The surface that the binder covers is built around two stretches of beta strand, which offer backbone hydrogen bonds, with hydrophobic side chains beside them and loops at the rim. It belongs to an RlpA-like protein double-psi beta-barrel domain-containing protein from Bdelloidea. The binder is a 92-residue minibinder that lays one strand along this surface and surrounds it with helices.

Target sequence: MAGSDYSTCGTNRARSLDENDEKIYTAALNQVQFDPYTVSGIPSTNPVCQKKAIVKGSKGEIVVRFVDRCRDCKEGNIALTYDGFMAVAGELGNGHTDIAWHFL

Starting binder sequence: GPIHRGKALLDLEDARDAVRNQPLSIPQLLDMFQALYRIGMEHRGDPAVAKALEERRADIKRALSRRKLPAHINVLFDVLLASQEKRHAANQ

The predicted pose of the binder on its target:
């Protein structure tokens, strides 16, 4: 198994990429929406890898880049980094918060 | 494109990284510990989740041990960990 710092899409999940001075947070997409696009059973080749989305929560709106698959997420759910979670929710609460999102 | 609705969840691997690499306060670390526990309870009976929880608890414990904590906070944290371990074992 590869090191713990590597995501399903093969990138460093701790990294935030910003090409235009905008913060882009990394995220994991629920398996229900991820898995239908996996090619040849190789998750790292999934077209969802590196796709961006706008994620809106009660305290903010962020742009994410999908780098990982969330195995235990229900359809519609996204797993966020600590910083991304705080940007949309403002607090940890119970470890989840309601969101609306769409692919860019 | 279509709007999806759901929940954002705290990523367990990234929670570990935040504990290790960010200047989280003691209350933030304890809040994270409780959030991780609640996530584990939602997935009780899954051995992979149980193992991840043990690893995350160990990571938080190590992060706290590297800080200069008042003695009473160390005692309270140890009690919290022991209580969570007892509940986790009972739910197996």
């Amino acid at each position: 198994m590869a090191g713990s710092d590597y995501s399903t899409c093969g990138t460093n999940r701790a990294r935030s990429l910003d090409e235009n001075d905008e913060k882009i947070y990394t995220a994991a997409l629920n398996q229900v929406q991820f898995d239908p696009y996996t090619v040849s059973g190789i998750p790292s080749t999934n077209p969802v890898c590196q796709k961006k989305a706008i994620v809106k929560g009660s305290k903010g709106e962020i742009v994410v880049r999908f780098v990982d698959r969330c195995r235990d997420c229900k359809e519609g759910n996204i797993a966020l980094t600590y910083d991304g979670f705080m940007a949309v929710a403002g607090e940890l609460g119970n470890g989840h918060t309601d969101i609306a999102w769409h692919f860019l | 494109g279509p709007i999806h609705r759901g929940k954002a969840l705290l990523d367990l691997e990234d929670a570990r990284d935040a504990v290790r690499n960010q200047p989280l306060s003691i209350p933030q670390l304890l809040d994270m510990f409780q959030a991780l526990y609640r996530i584990g309870m939602e997935h009780r009976g899954d051995p992979a989740v149980a193992k991840a929880l043990e690893e995350r608890r160990a990571d938080i414990k190590r992060a706290l041990s590297r800080r200069k904590l008042p003695a009473h906070i160390n005692v309270l944290f140890d009690v919290l960990l022991a209580s969570q371990e007892k509940r986790h074992a009972a739910n197996q």

All structures and outcomes here come from computational predictions assessed at the interface, and none is measured. Each mutant carries edits to the best binder so far, called the template.

## Mutant 1: H43Y

H43Y places a larger aromatic ring in the binder's second helix, where H43 has no steady contact with the target. With this edit, the binder likely ranks far below the template in predicted binding. The mutant cannot be placed reliably on the target, and the contacts do not explain why.

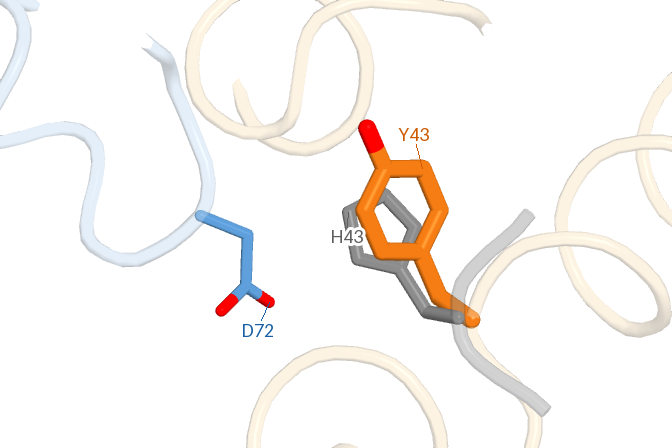
H43Y overlaid on the template's pose, with the old side chain in gray, the new one in orange and target D72 in blue. Only one of the repeated predictions is pictured each time, with dashes for its possible hydrogen bonds; the discussion ignores those that don't recur across predictions.

## Mutant 2: D11I

D11I alters the loop just after the binder's strand. D11 packs against target A79, shares a backbone hydrogen bond with target L80 and lies near the like charge of target D68. Once the edit is made, the predicted interaction is severely undermined, and no dependable binding mode emerges. A beta-branched hydrophobic residue may suit this loop so poorly that relief from charge repulsion counts for little.

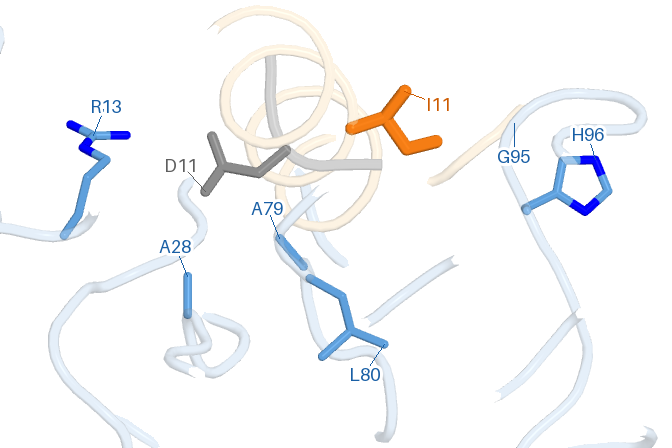
D11I overlaid on the template's pose, near target R13, A79 and L80.

## Mutant 3: A8F

A8F enlarges a strand residue that nestles against target L80, F85 and I99 and pairs with the backbone of target T97. The edit probably impairs binding, according to the model, and leaves the binder's placement uncertain. A space that fits a methyl group plausibly has no room for a phenyl ring.

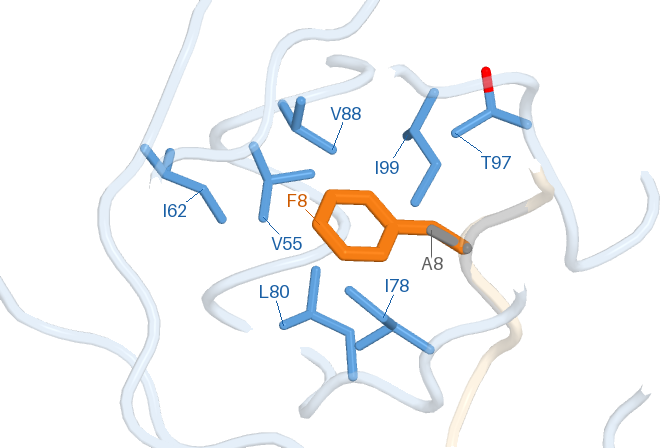
A8F among target I78, L80, T97 and I99.

## Mutant 4: A35Q

A35Q lengthens a residue in the second helix that only grazes target G93. Predicted affinity is heavily compromised, and the complex has no well-defined arrangement. The helix may pass too close to this target loop to accommodate glutamine, in which case alanine matters for the space it leaves.

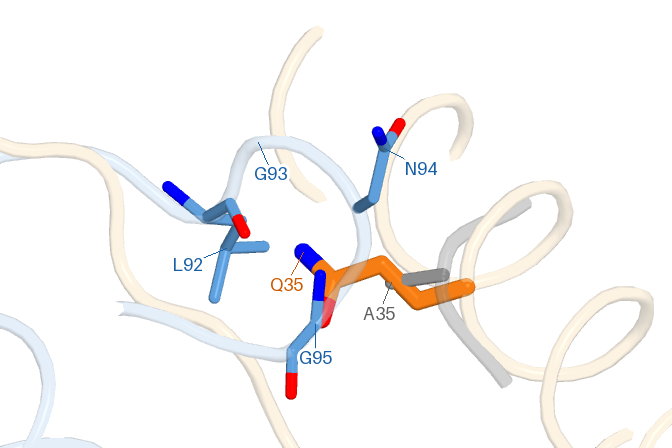
A35Q overlaid on the template's pose, beside target L92, G93, N94 and G95.

## Mutant 5: H43Y and K51A

H43Y is now paired with K51A in the third helix. Neither original residue touches the target consistently. For this binder, the pair is predicted to hinder binding greatly, and no reliable pose is found. H43Y alone behaves similarly, so K51A offers no evident rescue, although its own effect is unknown.

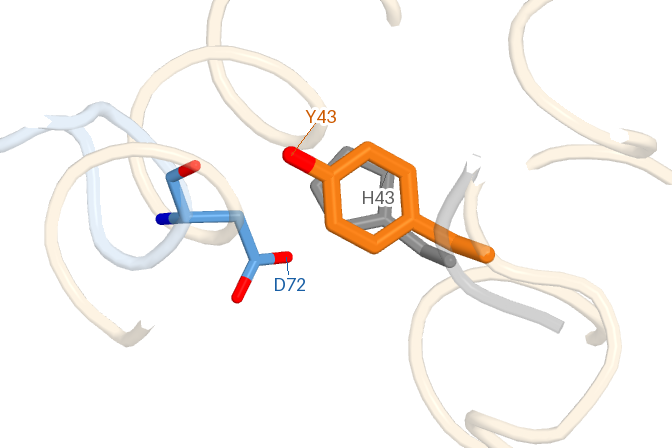
H43Y of the double mutant, overlaid on the template's pose near target D72.

## Mutant 6: K7N and N91Q

K7N edits the strand, and N91Q edits a position in the fourth helix with no lasting target contact. K7 forms a salt bridge with target D98, rests against target H96 and T97, and hydrogen-bonds through its backbone to target N77 and I78. Together, the edits are expected to make the binder bind better.

N7 keeps those backbone bonds and the packing on target T97, but leaves target H96. It trades the salt bridge for a hydrogen bond to target D98 and adds one to the backbone of target T97. A short amide may secure the strand more neatly than a flexible lysine, though neither edit is tested alone. Both enter the template.

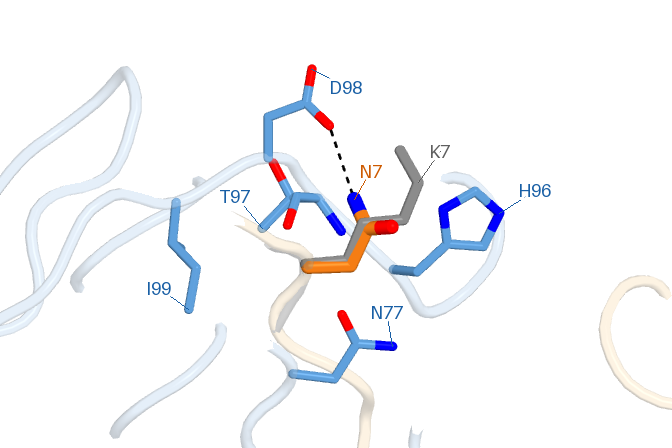
K7N beside target N77, H96, T97 and D98.

## Mutant 7: L9S and E13G

L9S shortens a strand residue that leans on target H96 and pairs with the backbone of target I78 and L80. E13G removes a side chain in the first helix that only brushes target S4 and R13. With both edits, the binder likely falls far below the template in modelled binding.

S9 retains the backbone bonds but loses the packing. Binder N7 also stops packing against target T97, as does binder A8 against target F85. Serine may loosen the strand, glycine may destabilize the helix, or both may contribute.

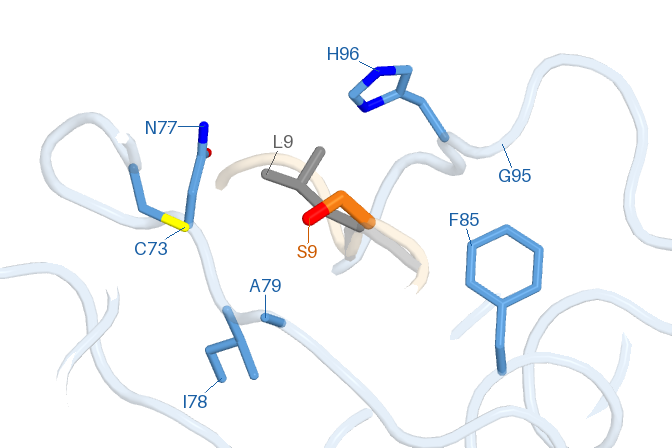
L9S near target C73, I78, A79 and H96.

## Mutant 8: A8L and E13D

A8L adds bulk where alanine meets target L80, F85 and I99, while E13D shortens the glutamate that skims target S4 and R13. Once these edits are made, the computed interaction is greatly weakened, with no trustworthy placement of the binder. Crowding at position 8 would agree with A8F, but E13D may share the responsibility.

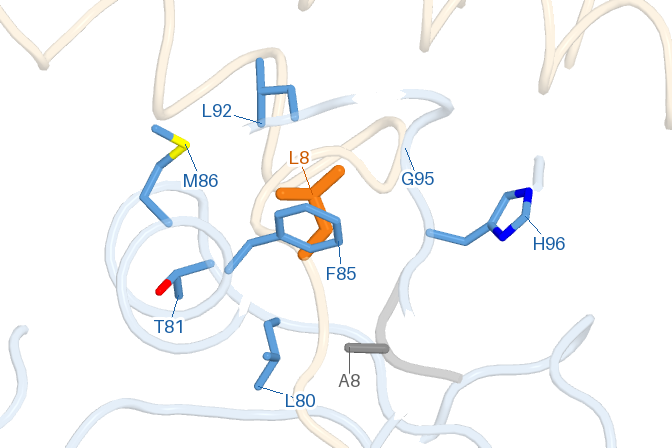
A8L overlaid on the template's pose, near target L80, F85 and L92.

## Mutant 9: D14L

D14L replaces an aspartate in the first helix that lies against target T81 and hydrogen-bonds to the backbone of target Y82. The edit probably impairs binding severely, as the prediction has it, and the mutant settles into no clear pose. A leucine side chain cannot accept a hydrogen bond, so the helix may lose a polar anchor.

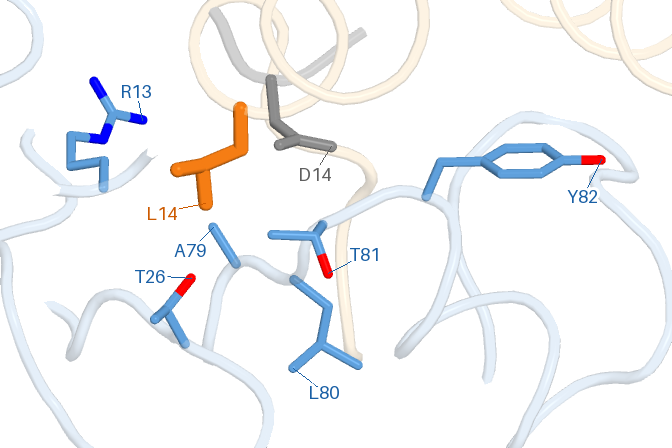
D14L near target R13, T81 and Y82.

## Mutant 10: N7K and L9Q

N7K restores lysine where asparagine hydrogen-bonds to target T97 and D98. L9Q puts an amide in place of the leucine that touches target H96. Predicted affinity is essentially unaltered, and the template is kept.

K7 regains its salt bridge to target D98 and its contact with target H96, but loses the hydrogen bond to target T97. Q9 preserves the backbone pairing, packs against target C73 and A79, and hydrogen-bonds to target D72, while binder D11 again lies near the like charge of target D68. Gains and losses may cancel. In this setting, position 9 appears to tolerate a polar side chain long enough to pack.

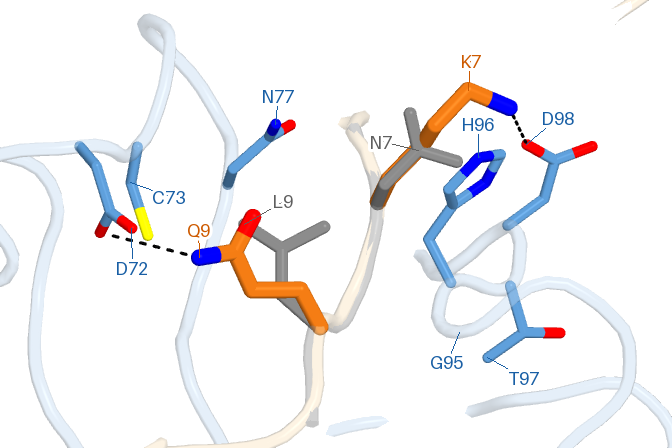
N7K and L9Q with target D72, C73, H96 and D98.

## Mutant 11: A18F

A18F introduces a ring into the first helix, where alanine touches target Y82. For this binder, the edit is expected to hinder binding. F18 still meets target Y82, but binder L24 no longer does. The ring may be too bulky to sit comfortably against the tyrosine.

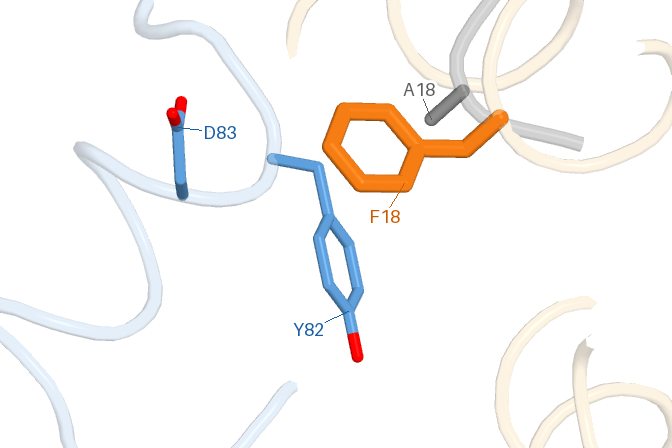
A18F beside target Y82 and D83.

## Mutant 12: E42V

E42V replaces a glutamate in the second helix that hydrogen-bonds to target H96. The edit is predicted to make the binder bind much worse, and its position on the target becomes unclear. Valine cannot supply that hydrogen bond and is less favorable in a helix, either of which could account for the loss.

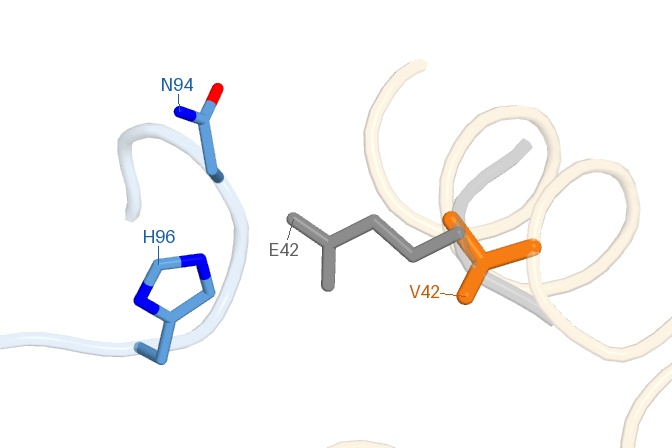
E42V overlaid on the template's pose, near target N94 and H96.

## Mutant 13: A18V

A18V puts a branched aliphatic side chain where alanine contacts target Y82. With this edit, the binder likely ranks above the template in predicted binding. V18 rests against the same tyrosine and may fill the available space better than alanine, without the bulk of phenylalanine. Binder L24 loses its contact with target Y82 here too, so that loss alone is unlikely to explain the result for A18F. A18V joins K7N and N91Q in the template.

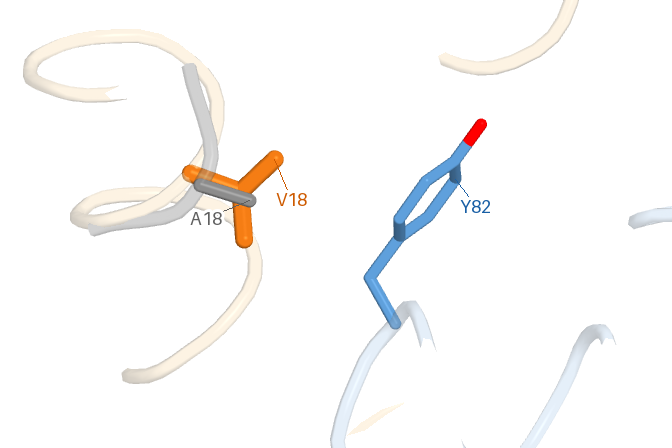
A18V beside target Y82.

## Mutant 14: D11E

D11E keeps the charge but adds a methylene group to the loop residue that pairs with the backbone of target L80 and sits near target D68. Once the edit is made, the modelled interaction is sharply undermined, and no convincing pose remains. Taken with D11I, this suggests that the position is sensitive to side-chain length and shape.

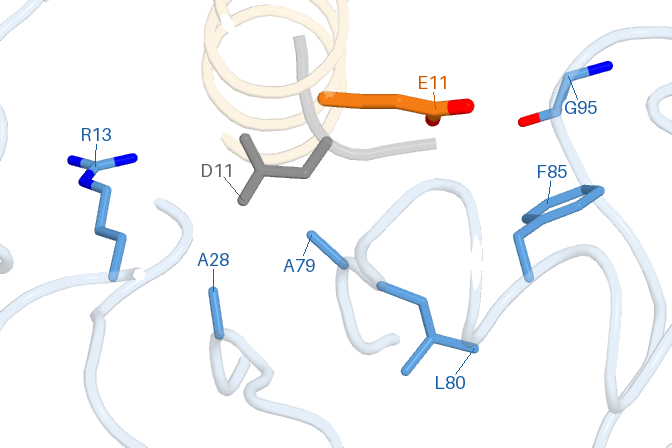
D11E overlaid on the template's pose, near target R13, A79 and L80.

## Mutant 15: H4Y

H4Y edits the start of the strand, where histidine hydrogen-bonds to target Q33 and meets target W101 through both packing and backbone pairing. The edit probably impairs binding, and the predicted loss is large.

Y4 keeps the backbone pairing and lies against target Q33, W101 and F103, but the hydrogen bond to Q33 is gone. The binder shifts, and its N7 loses the bond to the backbone of target T97. Broader packing apparently cannot replace a well-placed polar contact.

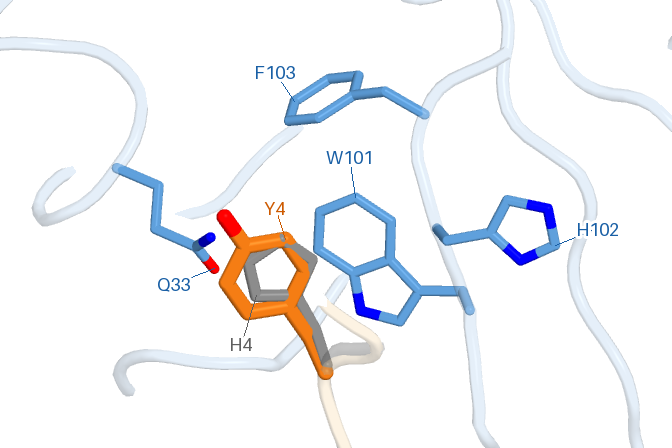
H4Y among target Q33, W101, H102 and F103.

## Mutant 16: D11N and R16G

D11N neutralizes the aspartate that pairs with target L80 near target D68. R16G removes a side chain in the first helix that has no stable target contact. Computed affinity is about unchanged, and neither edit is carried forward.

N11 keeps the backbone bond without the charge repulsion, and binder E13 gains a salt bridge to target R13. Asparagine closely resembles aspartate in shape, which may explain why it is tolerated where isoleucine and glutamate are not. The two edits could also have offsetting effects.

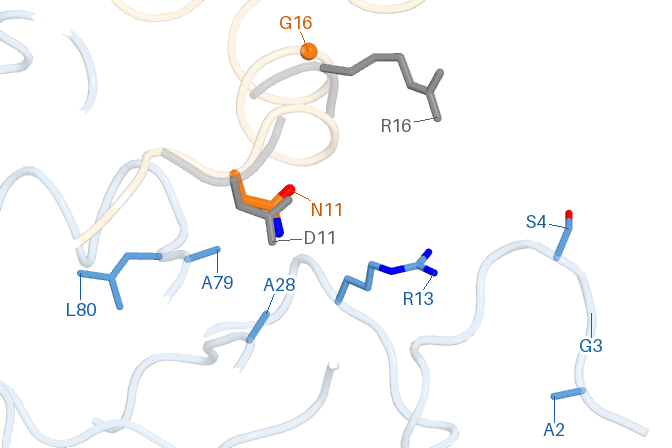
D11N and R16G with target S4, R13, A79 and L80.

## Mutant 17: H4L and E13D

H4L replaces the histidine that engages target Q33 and W101, and E13D shortens a glutamate that now rests against target R13. For this binder, the pair is predicted to hinder binding severely, leaving its placement unresolved. Loss of the hydrogen bond to target Q33 would fit the result for H4Y, but E13D is never tested alone and may contribute.

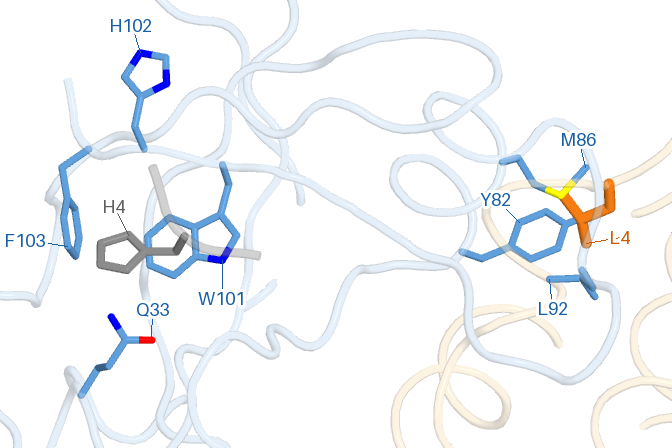
H4L overlaid on the template's pose, near target Q33, W101 and F103.

## Mutant 18: A63P

A63P places proline in a binder loop, where alanine makes no steady contact with the target. The edit is predicted to make the binder bind far better.

P63 has no steady target contact either, but new ones appear elsewhere: binder L9 packs against target C73, binder I39 packs against target N94, and binder E42 hydrogen-bonds to that same asparagine. Proline restricts backbone rotation and may hold the helices in a more favorable arrangement, although the contacts do not establish this mechanism. The edit is kept.

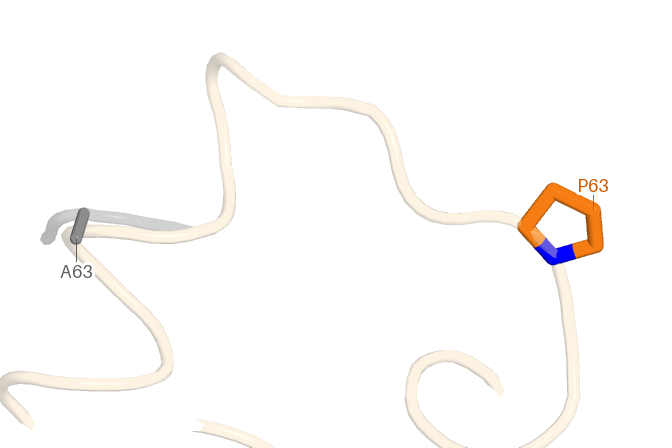
A63P, with the previous binder overlaid on the new pose and no target residue close enough to be drawn.

## The resulting design

The best design carries K7N, A18V, A63P and N91Q. It is predicted to bind far better than the starting binder, and its interface is modelled with confidence.

Final binder sequence: GPIHRGNALLDLEDARDVVRNQPLSIPQLLDMFQALYRIGMEHRGDPAVAKALEERRADIKRPLSRRKLPAHINVLFDVLLASQEKRHAAQQ

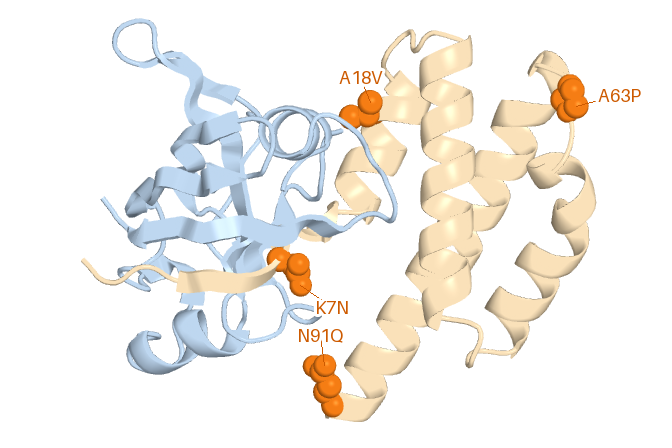
The final complex, with the target in pale blue, the binder in pale orange and the side chains changed by K7N, A18V, A63P and N91Q as orange spheres.

## What this target wants from a binder

The predictions favor a binder whose residues 4 to 11 pair with the target backbone at I78, L80, G95, T97, I99 and W101. Along this segment they favor histidine at position 4 for its bond to target Q33, and alanine at position 8 against target L80, F85 and I99. Position 7 suits a polar partner for target D98, with asparagine in the best design. Position 9 seems to need a side chain long enough to pack, binder L10 covers target Y82, F85 and L92, and position 11 suits the compact shape of aspartate or asparagine.

On the helices, the models favor aspartate at position 14 for the backbone of target Y82, a modest hydrophobic residue such as valine at 18, a small residue at 35 beside target L92, and glutamate at 42 for target N94 and H96. Binder Q84, R87 and H88 add polar contacts with target D72, though no edit tests them. Away from direct contact, proline is favored at position 63 and histidine over tyrosine at 43.

The predictions disfavor added bulk at positions 8 and 35, a large ring at 4 or 18, a longer or beta-branched residue at 11, and hydrophobic replacements for the hydrogen-bonding side chains at 14 and 42.